Student: The starting design is a minibinder that lays two helices against a bacterial ACT domain-containing protein.

The target is: MTAPPIDRYWPIARDKPGLLVAMMRHLAGDAHISFEGDLSRCSFASSLSPSSEETPVLRRHTSYPVQDFVVLPMKPESVRPILNIVLPGNRYLEDIIHVQIEKEGKLQFGSYDNFHHECIVGFPPGVTPEILDRLQSSGVVRSWSVPHEGARRWHG

The binder is: QTIKEIMEEILEILRIALKELEEILDELLEIKERVEDKEEVEEMLEEVHKIKRAVREAYFLIKEELRR

How does it sit?

Tutor: All structures and binding outcomes here are computed predictions, not measurements. The binder's first helix offers acidic side chains to the target's Arg14, Lys16 and Arg142. Its second helix runs past target His116 and His117, pairs basic residues with target Asp113, Asp38 and Asp68, and rests hydrophobic side chains around target Pro65.

Student: Binder Leu29 lies against target His117 and Arg142. Suppose Leu29Met were introduced. What would happen to binding?

Tutor: It would likely improve greatly. Met29 keeps both partners, and its longer, unbranched side chain may fit them better. Elsewhere, binder Asp26 switches from target Arg142 to Lys16, binder Glu57 and Tyr59 reach target Pro65 and Asp38 respectively, and binder His49 leaves target His117. This becomes the parent, the design on which the next step builds.

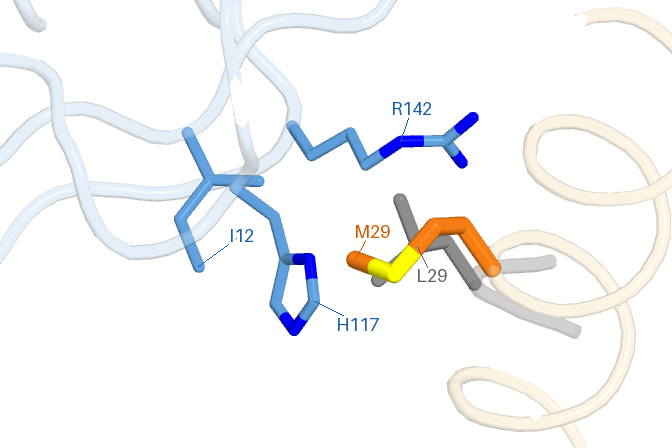
Leu29Met beside target Ile12, His117 and Arg142, with the old side chain gray, the new one orange and target residues blue. Only one of the repeated predictions is pictured each time, with dashes for its possible hydrogen bonds; the discussion ignores those that don't recur across predictions.

Student: Binder Glu30 forms salt bridges with target Arg14 and Arg142, while binder Tyr59 hydrogen-bonds to target Asp38. How would you summarise the consequence of Glu30Leu/Tyr59Phe?

Tutor: Sharply reduced predicted binding, so the parent stays. The variant cannot be placed reliably on the target. Leucine lacks the charge and phenylalanine the hydroxyl that those contacts need, which may explain the decline, but this step cannot separate the two.

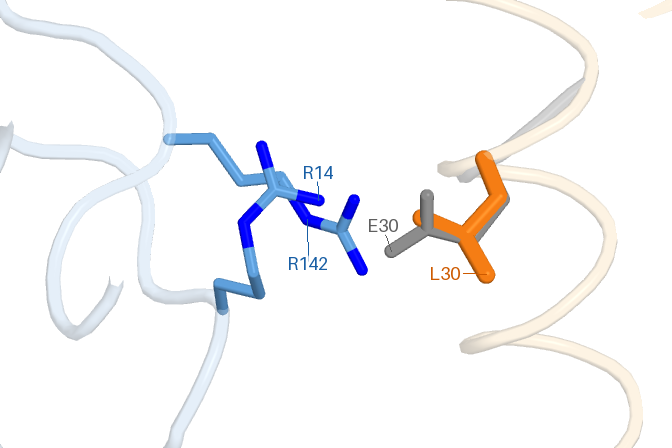
Glu30Leu, overlaid on the parent's pose, with target Arg14 and Arg142.

Student: Binder Glu22 contacts target Lys16 and Tyr92, and binder Arg53 pairs with target Asp113. Is binding preserved, improved or reduced following Glu22Ser/Arg53Leu?

Tutor: Improved, in the prediction, and both replacements join the parent. Ser22 hydrogen-bonds to target Glu94, which also gains a salt bridge from binder Lys52, while Leu53 only grazes target Asp113. Removing a negative charge near that glutamate may help, though neither replacement can take the credit alone.

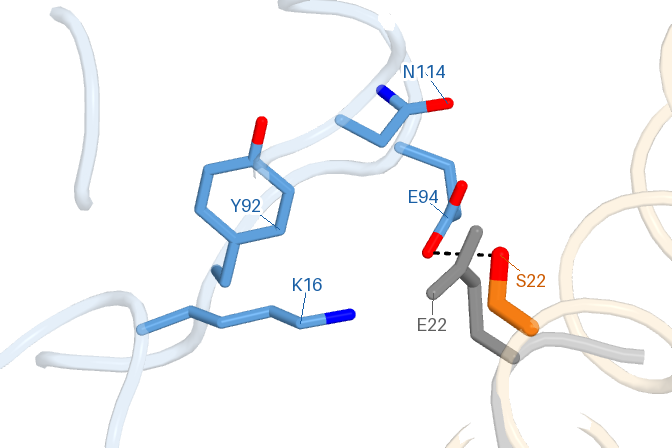
Glu22Ser with target Lys16, Tyr92, Glu94 and Asn114.

Student: Binder Glu30 still bridges target Arg14 and Arg142. What would you anticipate from Glu30Asp?

Tutor: Essentially no change in predicted binding, and the parent is kept. Aspartate is shorter but makes both salt bridges, so the flexible arginines can probably accommodate either length.

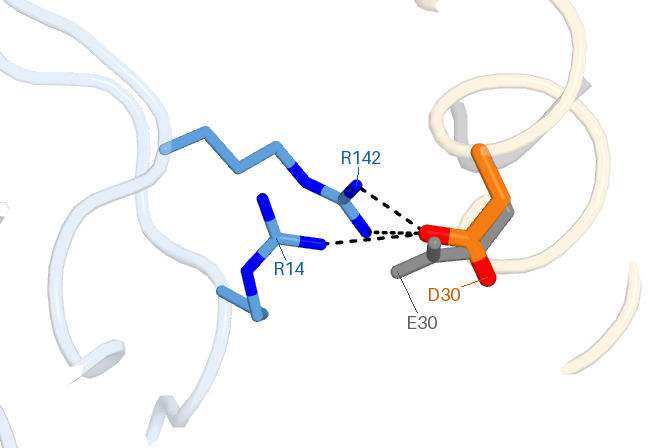
Glu30Asp with target Arg14 and Arg142.

Student: Binder Met29 rests on target His117 and Arg142, and binder Phe60 nestles among target Gly37, Asp38, Pro65, Gln67 and Ile97. Suppose Met29Lys/Phe60Asn were introduced. What would happen?

Tutor: Binding would probably weaken severely, so neither is kept. No dependable bound arrangement emerges. Lysine would bring a positive charge beside the target's arginine, and asparagine would give up the ring's broad packing surface. Either or both could be responsible.

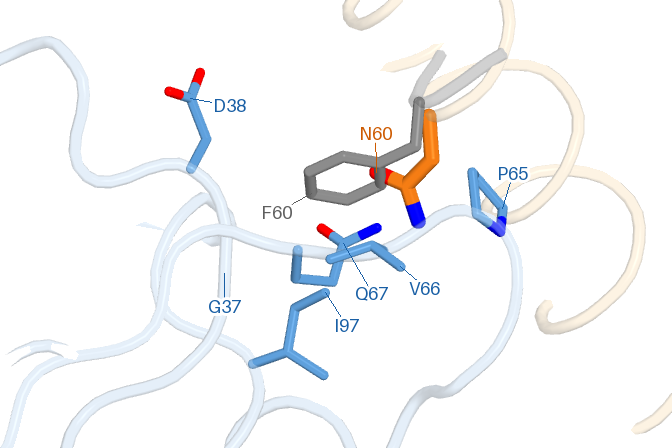
Phe60Asn with target Gly37, Asp38, Pro65, Val66, Gln67 and Ile97.

Student: Binder Asp26 pairs with target Lys16, a helical turn from where Met29 meets target His117 and Arg142. What is the consequence of Asp26Gly/Met29Val?

Tutor: Greatly reduced binding is predicted, and the parent stands. Gly26 has no lasting contact, Val29 still touches both partners, and binder Glu30 and Glu33 lose their bridges to target Arg14. Glycine and valine both suit helices less well than the residues they replace, which may compound the loss of charge and reach.

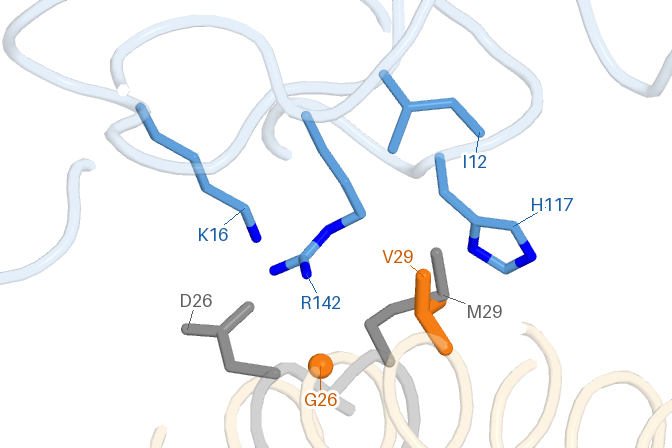
Asp26Gly/Met29Val with target Ile12, Lys16, His117 and Arg142.

Student: At that same contact with target His117 and Arg142, is binding preserved, improved or reduced following Met29Glu alone?

Tutor: Heavily reduced, by prediction, so methionine stays. Glu29 touches both residues and even adds a hydrogen bond to the histidine, so the contacts alone don't explain it. A plausible reason is that partly burying a carboxylate strips away water at a cost the new bond cannot repay.

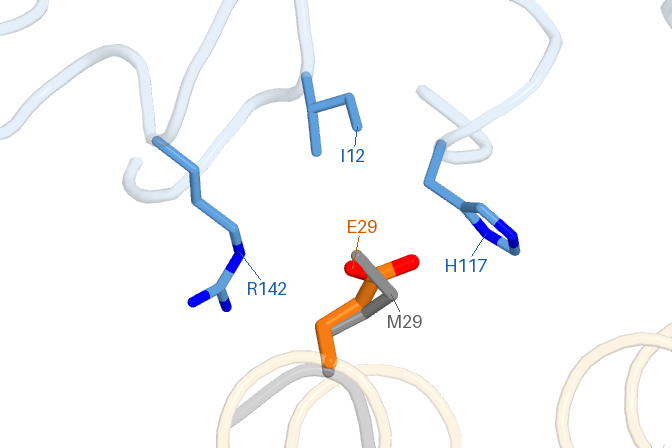
Met29Glu with target Ile12, His117 and Arg142.

Student: Binder His49 leans on target His116. What outcome would you anticipate for His49Phe?

Tutor: Essentially no change is expected, and it isn't carried forward. Phe49 keeps that contact and adds target Asp113 and Trp154, while binder Met29 reaches target Ile12 and binder Lys50 meets the same tryptophan. These extra contacts apparently bring little net benefit.

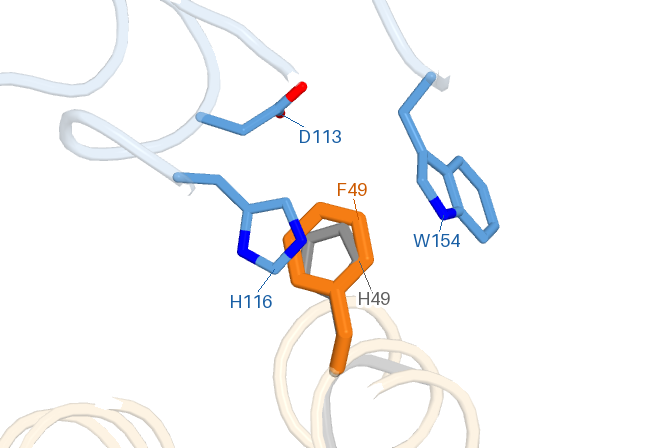
His49Phe with target Asp113, His116 and Trp154.

Student: Binder Glu57 touches target Pro65. Suppose the next step were Glu57Phe. What would happen to binding?

Tutor: Probably little change at all, leaving the parent in place. The ring covers target Tyr64 as well as Pro65, but this may be an edge of the interface where more hydrophobic surface earns little.

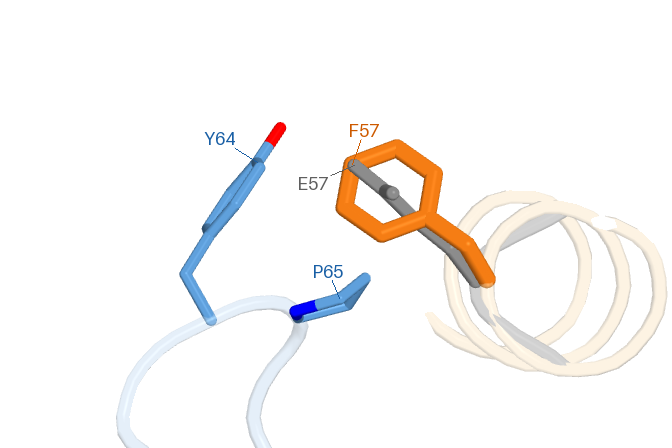
Glu57Phe with target Tyr64 and Pro65.

Student: Binder Phe60 sits among target Gly37, Asp38, Pro65, Gln67 and Ile97. How would you summarise Phe60Tyr?

Tutor: Reduced predicted binding, so phenylalanine remains. Tyr60 keeps those neighbours and hydrogen-bonds to the backbone of target Asp38, but binder Glu57 loses target Pro65. Making room for the hydroxyl may shift the helix out of a snug fit.

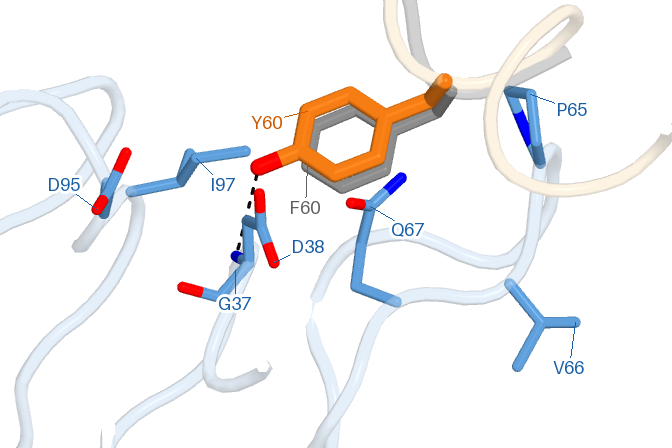
Phe60Tyr with target Gly37, Asp38, Pro65, Gln67 and Ile97 among its neighbours.

Student: Back to binder Glu30 and its bridges to target Arg14 and Arg142. Is binding preserved, improved or reduced following Glu30Gln?

Tutor: Preserved, according to the prediction, and the parent is unchanged. Neutral Gln30 loses both bridges and merely brushes target Arg142, while binder His49 and Leu53 pick up target Trp154. The bridges seem dispensable, perhaps because binder Glu33 pairs with the same arginines.

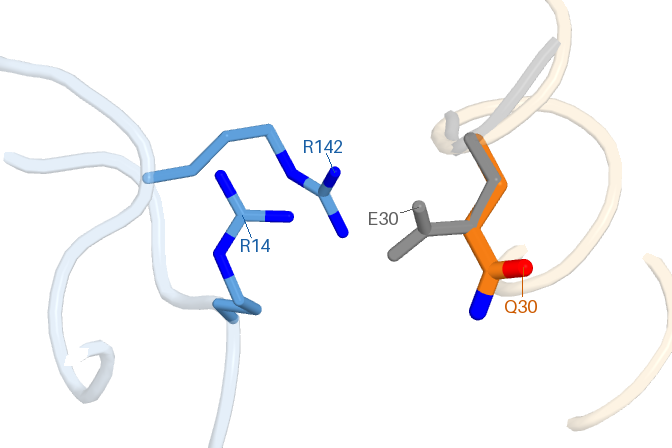
Glu30Gln with target Arg14 and Arg142.

Student: Glu30Phe/Lys63Arg changes that arginine-paired glutamate along with binder Lys63, which bridges to target Asp38. What would you anticipate?

Tutor: About the same computed binding, so neither is adopted. Phe30 finds no stable partner, while Arg63 bridges both Asp38 and Asp68 on the target. Binder Glu33 also settles against target Arg142, and binder His49 and Lys50 against target Trp154. Both replacements may be neutral, or a gain may offset a loss.

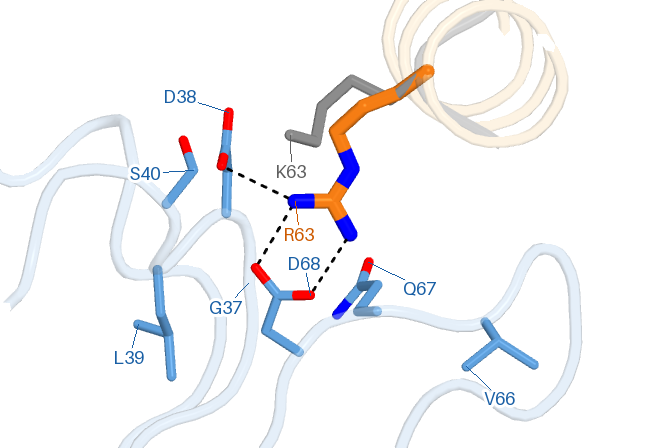
Lys63Arg with target Asp38, Ser40, Asp68 and nearby residues.

Student: Binder Met29 contacts target His117 and Arg142, and binder Glu57 contacts target Pro65. Suppose Met29Thr/Glu57Ile were introduced. What then?

Tutor: Binding would probably weaken, and the parent stays. Ile57 keeps the proline contact, but Thr29 reaches only the histidine, and binder Glu30 and Glu33 lose target Arg14. The short threonine is the likelier cause, since position 57 tolerates phenylalanine, although this step doesn't isolate it.

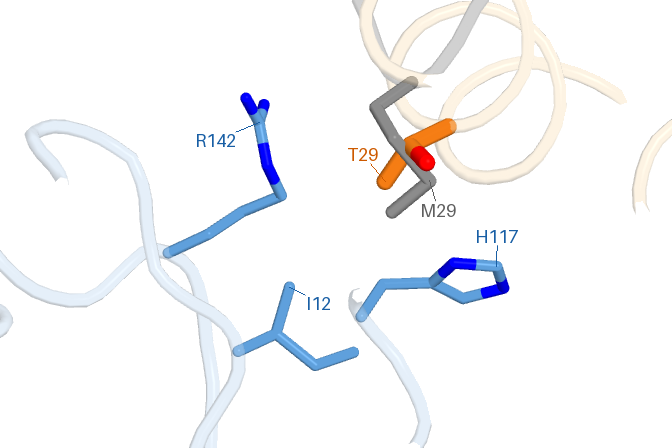
Met29Thr with target Ile12, His117 and Arg142.

Student: With binder Glu30 bridging target Arg14 and Arg142, and binder Glu57 on target Pro65, what is the consequence of Glu30Asp/Glu57Lys?

Tutor: Practically unaltered predicted binding, and no new parent. Asp30 bridges only target Arg142, which gains a backbone hydrogen bond with binder Asp26. Lys57 still rests on the proline despite the reversed charge, suggesting that this contact relies on the side chain's carbon stem.

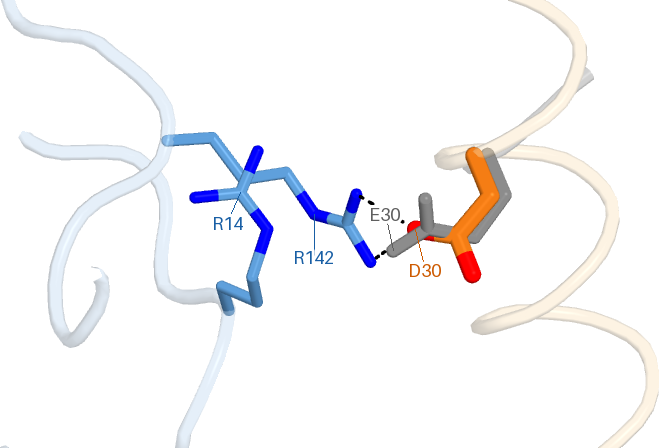
Glu30Asp beside target Arg14 and Arg142.

Student: Binder Leu18 hardly reaches target Glu94, while binder Phe60 contacts target Gly37, Asp38, Pro65, Gln67 and Ile97. Is binding preserved, improved or reduced following Leu18Phe/Phe60Leu?

Tutor: Reduced, as modelled, so both are dropped. Phe18 lies against target Glu94, Ile97 and Asn114, but Leu60 retains only target Pro65 and Gln67. Despite some new contacts elsewhere, binder Ser22 and Lys52 lose target Glu94, and binder Arg56 loses its bridge to target Asp113. Leucine may underfill its site, or the new ring may disturb those polar pairings.

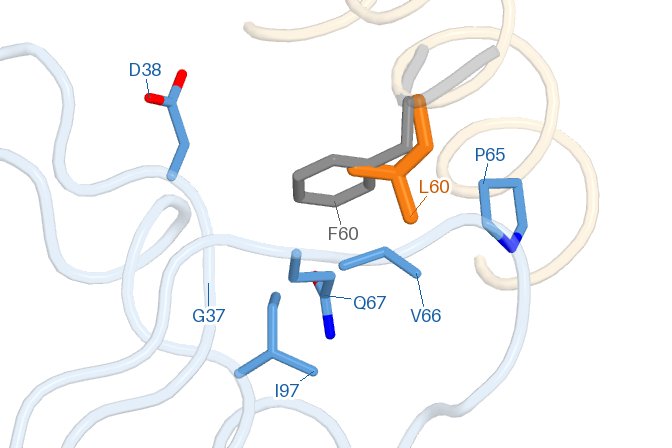
Phe60Leu with target Gly37, Asp38, Pro65, Val66, Gln67 and Ile97.

Student: Binder Tyr59 hydrogen-bonds to target Asp38, and binder Leu61 covers target Tyr64 and Pro65. What would you anticipate from Tyr59His/Leu61Glu?

Tutor: A steep predicted decline, and the parent is retained. His59 scarcely meets the aspartate, Glu61 makes no persistent contact, and binder Glu57 slips off target Pro65. Histidine is probably too short to replace the tyrosine's bond, and glutamate seems poorly suited to a nonpolar patch, but their shares are unknown.

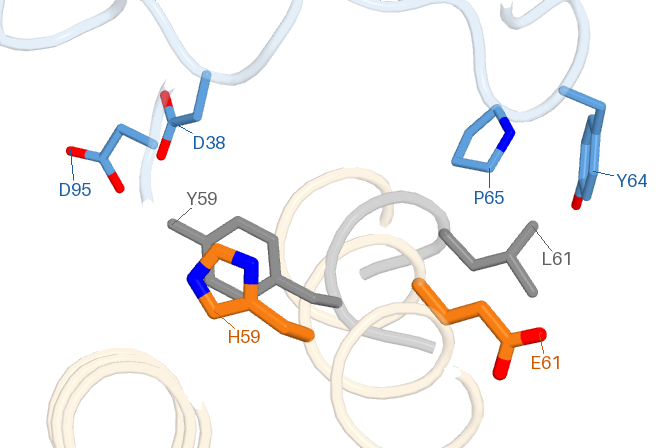
Tyr59His/Leu61Glu with target Asp38, Tyr64, Pro65 and Asp95.

Student: Which design comes out best overall?

Tutor: Glu22Ser/Leu29Met/Arg53Leu, which has a confidently modelled interface and is predicted to bind far better than the start.

Its sequence is: QTIKEIMEEILEILRIALKELSEILDELMEIKERVEDKEEVEEMLEEVHKIKLAVREAYFLIKEELRR

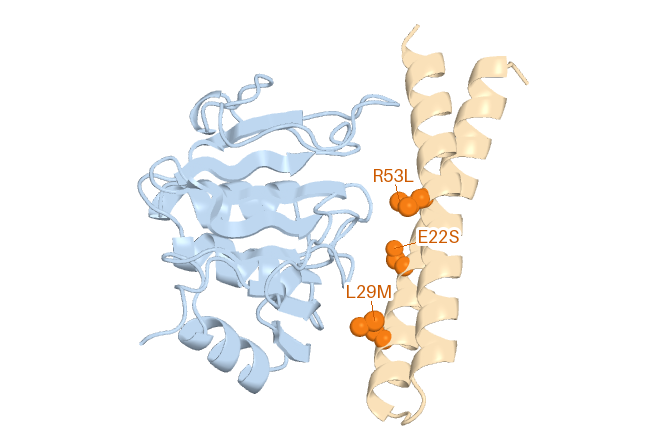
The whole final complex, with the target pale blue, the binder pale orange and the side chains that differ from the start as orange spheres.

Student: What does this target want from a binder?

Tutor: The predictions favor two well-fitted hydrophobic anchors. At binder position 29, long, flexible, uncharged methionine suits target His117 and Arg142. Leucine and glutamate do much worse, and paired replacements containing lysine, valine or threonine also lose. At position 60, phenylalanine suits the site between target Asp38, Pro65 and Ile97, where even tyrosine is a setback.

Nearby, they favor keeping binder Tyr59 on target Asp38 and binder Leu61 on target Tyr64 and Pro65, though that evidence comes from paired replacements. The same caution applies to binder Ser22 with Leu53, a combination that brings polar contacts to target Glu94.

Binder positions 30, 49 and 57 tolerate the varied side chains seen in the neutral steps, and position 63 appears to accept either lysine or arginine. Extra contacts there bring no predicted gain. Above all, the predictions argue against shrinking the anchors or making them more polar, even when doing so adds a hydrogen bond.